# An antibody against Tenascin-X-like

The target is Tenascin-X-like, from Boreoeutheria: MTTEAPSITAPEPPTKPRLGELTVTDATPDSLHLSWTVPEGQFDHFLVQYKNGDGQPKAVRVPGYEGGVTVSGLQPDHKYKMNLYGFHGGQRVGPVSAIG

The starting antibody Fv, numbered sequentially along each chain, is: VH: QVQLQQSDAELVKPGASVKISCKASGYTFTDYLMHWVKQKPEQGLEWIGYIDPEDGFTKYNEKFKGKATLTADKSSSTAYMQLNSLTSEDSAVYFCKMGLYLYWGQGTTLTVSS VL: DIVMTQSQKFMSTSLGNRVSVTCKASQNIIIFLAWFQQKPGQSPKTLIYSITKRLSGVPDRFTGSGSGTDFTLTINNVQSEDLAEYFCQQGKGDPPTFGGGTKLEIK

Computed backbone of the complex, before any changes:
């Protein structure tokens, strides 16, 4: 047990915010801009996951007050499947996906 | 109550492999990434990687690629880390950790001794 | 890798005092800063994430502050059970990295 004092009351059921659509907007030869919406609730932060052209997994974290991010260092002419997750109290919501 | 129960301490010889388990209870196993961390007494903490227990997606610290392999079993709510080709530099306490910032397992001490 | 520096390895204080543990990142880590407490012989315990947010069950005498590259964990009204090592962690970069720790001794 990692907490010093267990709760006397039953834990509240998990409440998951909703993660909206993920879109790719401004592509350059080595970057993509991703945009998304949060139609319900709030997230502490987001995680964008993808694989580089050599198959290596990559991850970028974004503060919860942001609705987009530019992912850089990408290989030109490579299609990337971008997965977006939202985190609320560490609890994962998603993914939502887009290809760029 | 969230609990991460890790397997017992291991004493092994160089060149061997070991598989450390981390059994989760008190939460929905697939709702959180499972992270792994190495701690040496004089060198502090190093992040090893994470696994997404929903689909098995893994991401590793470059330092541990080839050294560590992360897996998870949804049916038993258990995450595993296998360490290969052990050397004395792998002697440490290893922790599983729920999410990037939340709850830590009790640790598993690994001693690699010739 | 982003280097997290805790310049003071040891600190000593008395019960009831206020102490500040500092942590410096080698580059801007935005909000992705956490603090952990590790008591002797125990696993780490998360105190604070996202610079200022206390995890449930953490006493309010623990506060986090800072921005950009300079961060502080402040422990007000130090209690005997606060004898521990304190680590910072950044979660912005790949990989996430930890500070070297600060051991707090209570006289």
């Amino acid at each position: 047990m990692t907490t010093e004092a267990p709760s006397i009351t039953a834990p509240e059921p998990p409440t998951k915010p909703r993660l909206g659509e993920l879109t790719v907007t401004d592509a350059t030869p080595d970057s993509l801009h991703l945009s998304w919406t949060v139609p319900e609730g709030q997230f502490d932060h987001f995680l964008v996951q993808y694989k580089n052209g050599d198959g290596q997994p990559k991850a970028v974290r974004v503060p919860g007050y942001e609705g987009g991010v530019t992912v850089s260092g990408l290989q030109p002419d490579h299609k990337y499947k971008m997965n977006l997750y939202g985190f609320h109290g560490g609890q994962r919501v998603g993914p939502v996906s887009a290809i760029g | 109550q969230v609990q991460l129960q890790q397997s017992d301490a291991e004493l092994v010889k160089p060149g061997a492999s070991v598989k450390i388990s981390c059994k989760a209870s008190g939460y929905t196993f697939t709702d959180y990434l499972m992270h792994w961390v190495k701690q040496k007494p004089e060198q502090g903490l190093e992040w090893i990687g994470y696994i997404d227990p929903e689909d098995g997606f893994t991401k590793y610290n470059e330092k541990f690629k080839g050294k560590a392999t992360l897996t998870a079993d949804k049916s038993s709510s258990t995450a595993y880390m296998q360490l290969n080709s052990l050397t004395s530099e792998d002697s440490a306490v290893y922790f599983c950790k729920m999410g990037l910032y939340l709850y830590w397992g009790q640790g598993t001490t690994l001693t690699v001794s010739s | 890798d982003i280097v997290m520096t805790q310049s003071q390895k040891f600190m000593s204080t008395s019960l009831g005092n206020r102490v500040s543990v500092t942590c410096k990142a080698s580059q801007n880590i935005i909000i992705f800063l956490a603090w952990f407490q590790q008591k002797p012989g125990q696993s780490p315990k998360t105190l604070i994430y996202s610079i200022t947010k206390r995890l449930s069950g953490v006493p309010d005498r623990f506060t986090g502050s800072g921005s950009g590259t300079d961060f502080t964990l402040t422990i007000n009204n130090v209690q005997s059970e606060d004898l521990a090592e304190y680590f910072c962690q950044q979660g912005k970069g790949d990989p996430p990295t930890f500070g070297g720790g600060t051991k707090l001794e209570i006289k």

All structures and effects described here are computed predictions, with nothing measured in the lab.

## Heavy CDR2 and light CDR1

What happens when heavy lysine 59 goes to tyrosine and light isoleucine 30 to alanine? Predicted affinity rises, and both substitutions carry forward. In heavy CDR2, Lys59 lies against target Lys58 and Ala59. Tyrosine keeps those contacts and adds Pro57, plausibly helped by its flat ring and lack of positive charge. Position 30, in light CDR1, only grazes target Pro63 and Tyr65 either way. Neither substitution can take sole credit.

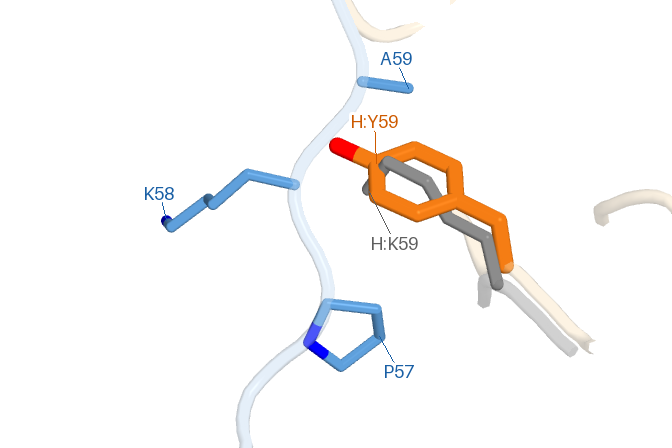
Heavy lysine 59 to tyrosine beside target Pro57, Lys58 and Ala59, with the old side chain gray, the new one orange and the target blue. Throughout, dashed lines are the polar contacts of just the one model drawn; the text goes by what most predictions agree on, which may be fewer bonds.

How does heavy tyrosine 50 to isoleucine fare? Predicted affinity falls sharply against the best design so far. This CDR2 tyrosine hydrogen bonds to target Gln49, which isoleucine cannot do. The pose shifts, separating heavy Phe57 from target Pro57 and heavy Leu100 from target Arg61, so the tyrosine probably helps position the antibody.

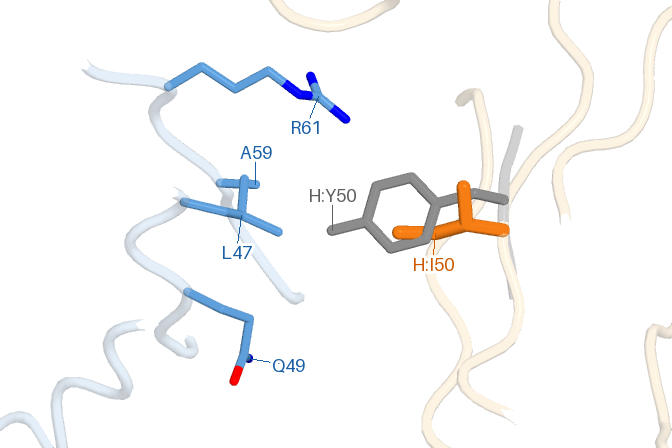
Heavy tyrosine 50 to isoleucine, with target Leu47, Gln49, Ala59 and Arg61.

What about heavy threonine 30 to isoleucine with light phenylalanine 32 to glycine, both in CDR1 loops? The result is a steep fall in predicted affinity, with no reliable pose. Beforehand, Thr30 has a backbone hydrogen bond with target Arg92, and Phe32 rests against target His45, Arg61, Val62 and Pro63. Glycine has no side chain to cover that patch, a likely cost.

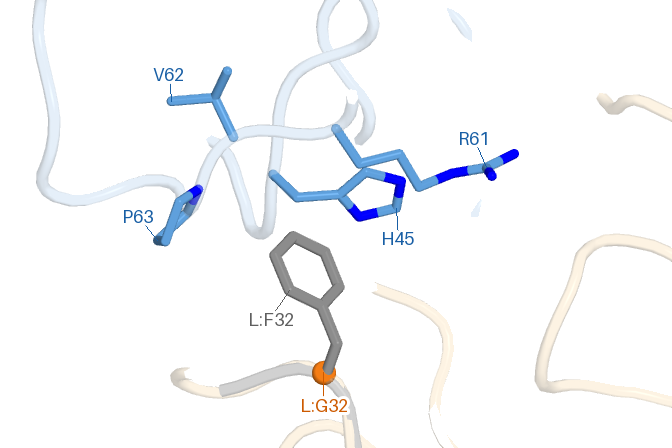
Light phenylalanine 32 to glycine, overlaid on the earlier pose, with target His45, Arg61, Val62 and Pro63.

Does it help to change heavy aspartate 31 to glycine and light phenylalanine 32 to aspartate? No, predicted affinity falls. Heavy position 31, in CDR1, keeps its backbone hydrogen bond to target Arg92 but loses its hydrogen bond and packing with Gln91. Light Asp32 trades the ring's broad contact for a salt bridge to target Arg61, apparently too little to cover the combined losses.

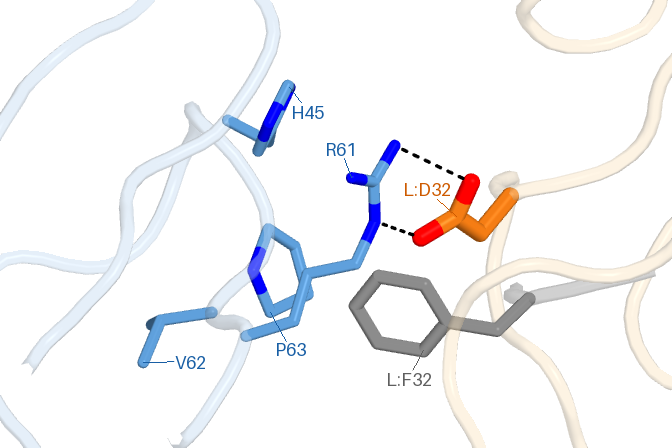
Light phenylalanine 32 to aspartate, with target His45, Arg61, Val62 and Pro63.

How do heavy phenylalanine 57 to valine and light isoleucine 31 to phenylalanine do together? Predicted affinity falls a long way, and the variant's placement is uncertain. In the best design so far, Phe57 in heavy CDR2 contacts target Gln49 and Pro57, while Ile31 in light CDR1 contacts Pro63 and Tyr65. Valine may be too short, phenylalanine too bulky, or both.

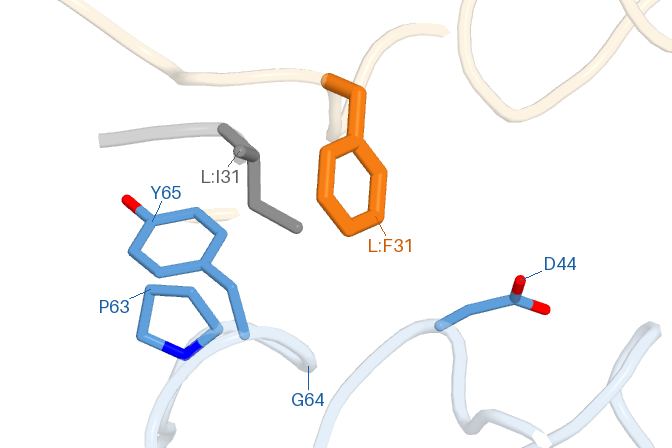
Light isoleucine 31 to phenylalanine, with target Asp44, Pro63, Gly64 and Tyr65.

What follows from heavy aspartate 52 to glutamate and heavy tyrosine 59 to lysine? Predicted affinity falls heavily. In CDR2, the longer Glu52 preserves aspartate's salt bridge to target Arg92 and adds hydrogen bonds to Gln49 and Tyr85. However, Lys59 gives up target Pro57, and heavy Glu54 stops packing against Arg92. Extra hydrogen bonds do not guarantee a better interface.

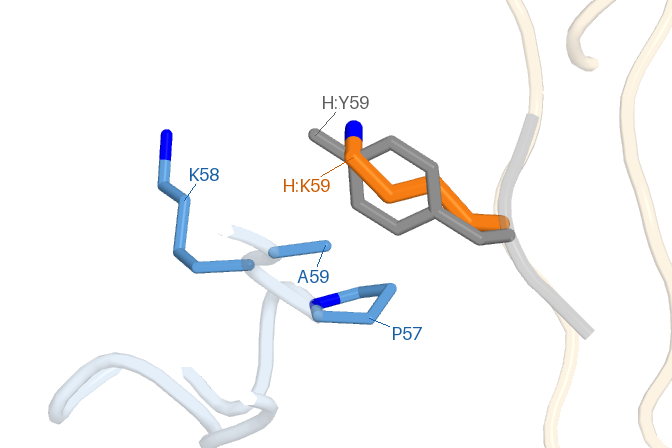
Heavy tyrosine 59 to lysine, with target Pro57, Lys58 and Ala59.

What if light isoleucine 31 goes to valine and light phenylalanine 32 to proline? This variant also sees a large fall in predicted affinity. Val31 leaves target Pro63 and Tyr65 and merely brushes Asp44, while Pro32 retains only His45 from the ring's patch. Light Ala30 picks up target Pro63, but the smaller side chains seem unable to fill this surface.

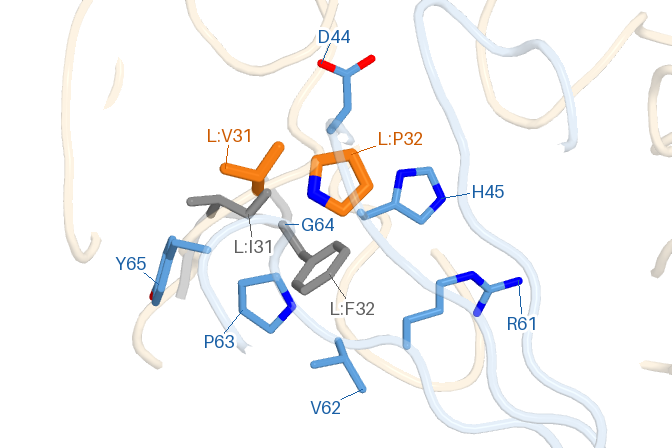
Light isoleucine 31 to valine and phenylalanine 32 to proline, with target Asp44, His45 and Arg61 through Tyr65.

## Around target Gln49, Arg61 and Arg92

What does heavy aspartate 52 to glutamine do alone? Predicted affinity rises, making this the best design so far. The salt bridge to target Arg92 gives way to a hydrogen bond with Gln49 and packing against Tyr85 and Arg92. Heavy Thr30 and Glu54 also lose contacts with that arginine. A long, neutral amide seems to fit here better than a short acid.

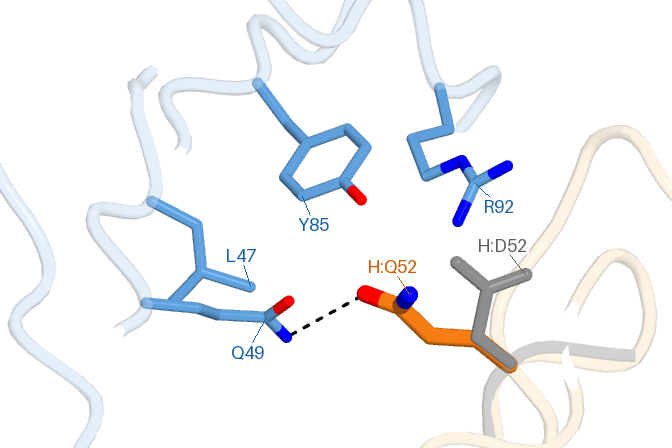
Heavy aspartate 52 to glutamine, with target Leu47, Gln49, Tyr85 and Arg92.

Is there a gain from heavy glutamate 54 to tyrosine with heavy leucine 102 to serine? No, predicted affinity falls sharply. In CDR2, Tyr54 packs against target Arg92, which glutamate only skims. In CDR3, Ser102 replaces a faint touch on target Gly89 and Gly90 with a hydrogen bond to Gly89's backbone. Light Lys92 loses its bond to the backbone of target Arg61, but the contacts hardly explain so large a fall.

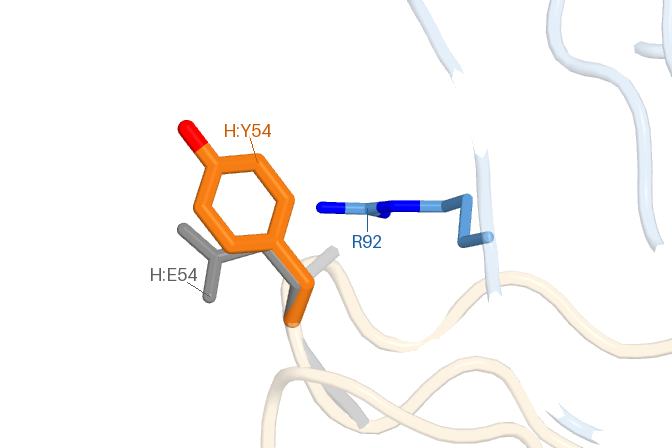
Heavy glutamate 54 to tyrosine near target Arg92, with the old binder overlaid on the new pose.

Where does light phenylalanine 32 to asparagine lead? Predicted affinity falls steeply, and no dependable pose emerges. As a lone substitution, it shows how much this position matters. A small polar amide presumably cannot replace the aromatic surface that spans target His45, Arg61, Val62 and Pro63.

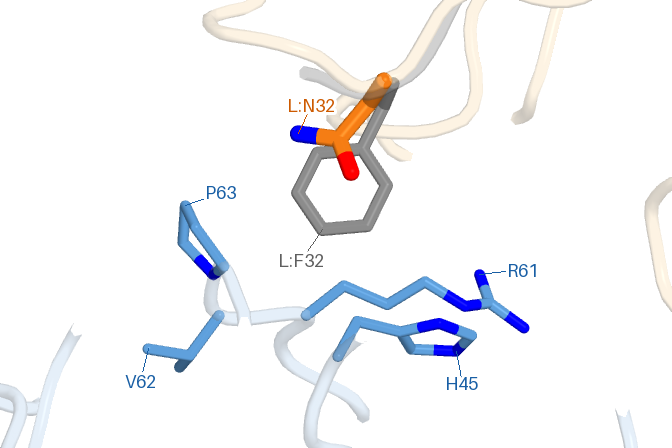
Light phenylalanine 32 to asparagine, overlaid on the earlier pose, with target His45, Arg61, Val62 and Pro63.

How about heavy phenylalanine 57 to threonine with light glycine 91 to tyrosine? Predicted affinity falls. Thr57 holds neither target Gln49 nor Pro57, although heavy Tyr59 now reaches Gln49. In light CDR3, position 91 goes from a glancing contact with target Arg61 to a backbone hydrogen bond. These gains may not make up for the missing phenylalanine.

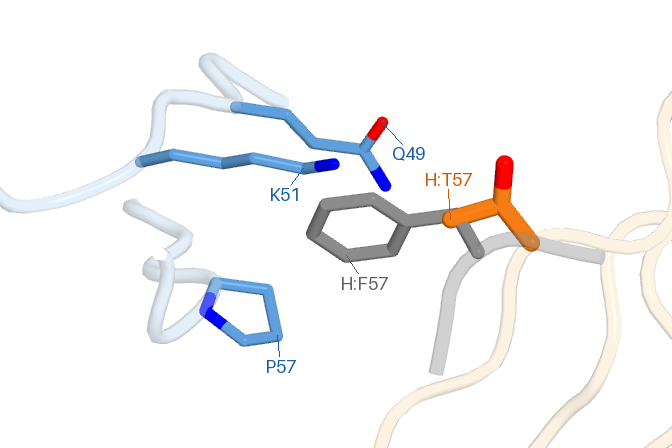
Heavy phenylalanine 57 to threonine, with target Gln49, Lys51 and Pro57.

What comes of heavy glutamine 52 to tyrosine and light isoleucine 31 to tyrosine? The fall in predicted affinity is large, and the pose cannot be trusted. Gln52 normally fits among target Gln49, Tyr85 and Arg92, and Ile31 against Pro63 and Tyr65. Either ring could crowd its site, though that is only an inference.

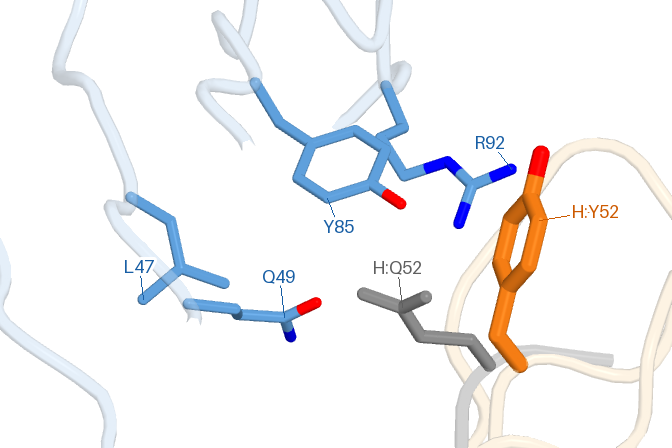
Heavy glutamine 52 to tyrosine, overlaid on the earlier pose, with target Leu47, Gln49, Tyr85 and Arg92.

Do heavy aspartate 31 to glutamate and heavy tyrosine 59 to arginine improve matters? Predicted affinity falls with this pair. Glu31 reproduces aspartate's contacts with target Gln91 and Arg92. Arg59, like lysine before it, misses target Pro57 and puts a positive charge near Lys58, making it the likelier cause.

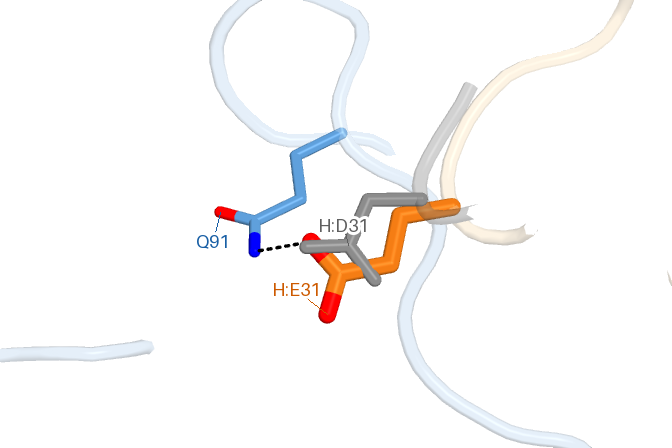
Heavy aspartate 31 to glutamate, with target Gln91.

What is the effect of heavy glutamine 52 to serine with light glycine 91 to aspartate? Predicted affinity falls far. Ser52 hydrogen bonds to target Arg92 but appears too short for Gln49 and Tyr85. Light Asp91 gains packing and a backbone hydrogen bond with target Arg61, while heavy Leu100 and light Lys92 lose their hold on it. Either site could be responsible.

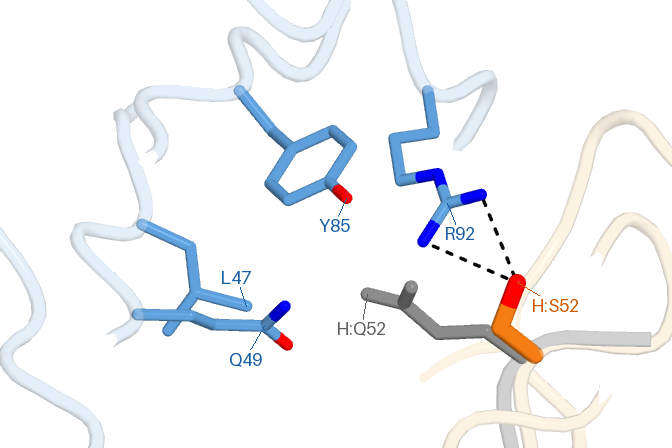
Heavy glutamine 52 to serine, with target Leu47, Gln49, Tyr85 and Arg92.

## Heavy CDR2 and CDR1, and light CDR3

How does the single substitution of heavy phenylalanine 57 to leucine turn out? Predicted affinity falls. Leucine is still hydrophobic, but it scarcely reaches target Gln49 and loses Pro57. Alongside the valine and threonine variants, this suggests the site needs the ring's reach and flat face.

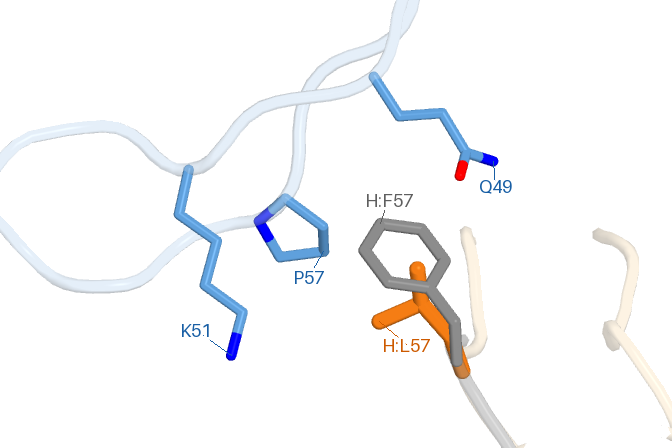
Heavy phenylalanine 57 to leucine, with target Gln49, Lys51 and Pro57.

And heavy glutamate 54 to asparagine? Here too, predicted affinity falls. Asparagine makes a hydrogen bond to target Arg92, where glutamate has only a marginal contact, so the contacts do not explain the result. A negative charge near the arginine may help even at a distance, which would also fit the tyrosine variant.

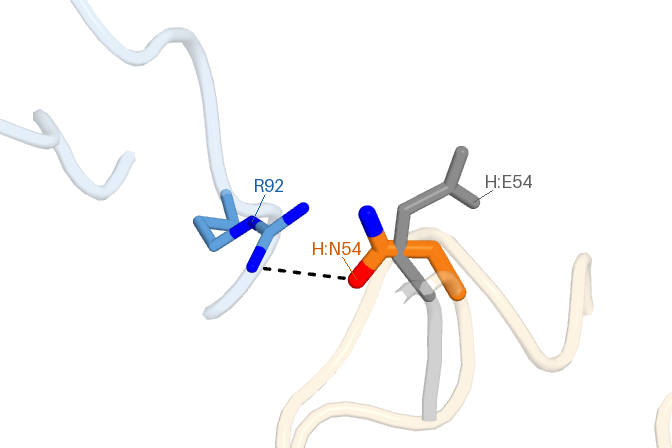
Heavy glutamate 54 to asparagine, with target Arg92.

What happens with heavy aspartate 31 to glutamate and heavy leucine 33 to aspartate? Predicted affinity rises, and both CDR1 substitutions join the best design so far. Glu31 keeps the contacts with target Gln91 and Arg92. Asp33 packs against target Phe87, as leucine does, and adds a salt bridge to Arg92. That supplies a charge pairing absent since heavy position 52 became glutamine, a plausible benefit that this variant does not isolate.

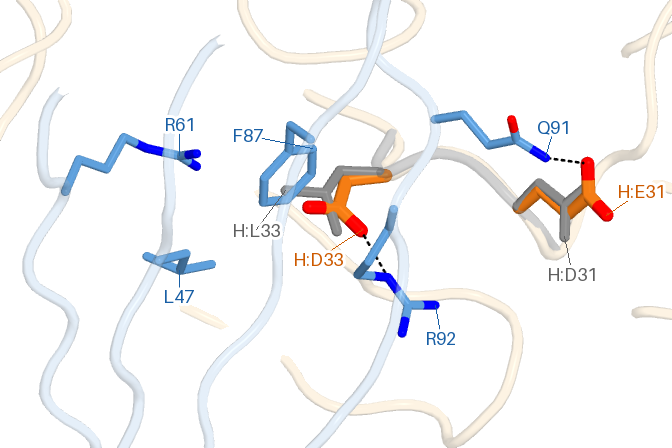
Heavy aspartate 31 to glutamate and leucine 33 to aspartate, with target Leu47, Arg61, Phe87, Gln91 and Arg92.

What about heavy glutamate 31 to aspartate with light glycine 93 to threonine? Predicted affinity falls. Heavy position 31 keeps the same partners, and light position 93, in CDR3, makes no lasting target contact either way. Heavy Asp33 slips off target Phe87, while light Gly91 and Asp94 gain bonds to Arg61. These mixed changes leave the cause unclear.

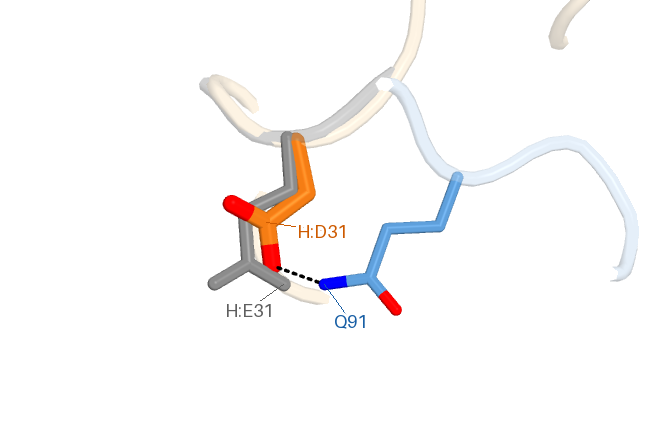
Heavy glutamate 31 to aspartate near target Gln91, with the old binder overlaid on the new pose.

## What this target wants from a binder

The best design overall carries heavy Glu31, Asp33, Gln52 and Tyr59, plus light Ala30. Its interface is confidently modelled, and its predicted affinity is far above that of the starting design.

Its sequence is: VH: QVQLQQSDAELVKPGASVKISCKASGYTFTEYDMHWVKQKPEQGLEWIGYIQPEDGFTYYNEKFKGKATLTADKSSSTAYMQLNSLTSEDSAVYFCKMGLYLYWGQGTTLTVSS VL: DIVMTQSQKFMSTSLGNRVSVTCKASQNIAIFLAWFQQKPGQSPKTLIYSITKRLSGVPDRFTGSGSGTDFTLTINNVQSEDLAEYFCQQGKGDPPTFGGGTKLEIK

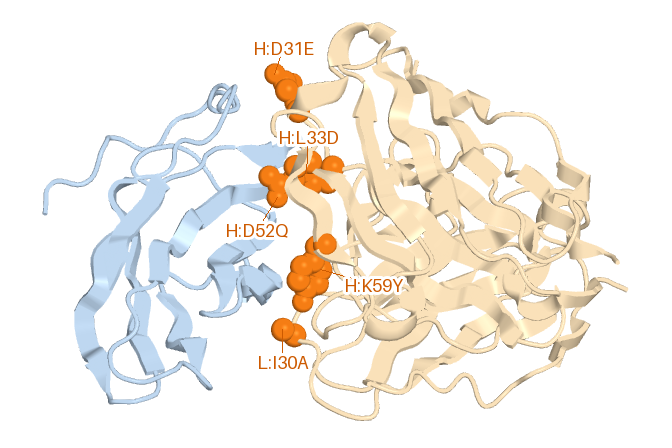
The whole final complex, with the target pale blue, the binder pale orange and side chains that differ from the start shown as orange spheres.

The predictions favor aromatic rings on two patches. Light Phe32 covers target His45 and Arg61 through Pro63, with light Ile31 alongside on Pro63 and Tyr65. Heavy Phe57 and Tyr59 cover target Gln49 and Pro57 through Ala59. Between these patches, heavy Leu100 rests on target Arg61.

Target Gln49 is best served in these models by hydrogen bonds from heavy Tyr50 and Gln52. Around target Gln91 and Arg92, the predictions favor acids at heavy positions 31, 33 and 54, with Asp33 making the salt bridge.

They argue against shrinking light Phe32, heavy Tyr50 or heavy Phe57. On evidence from paired substitutions only, they also discourage rings at light 31 or heavy 52 and a positive charge at heavy 59. A new hydrogen bond or salt bridge is a poor reason to give up broad packing, since several variants gain one and still fall in predicted affinity.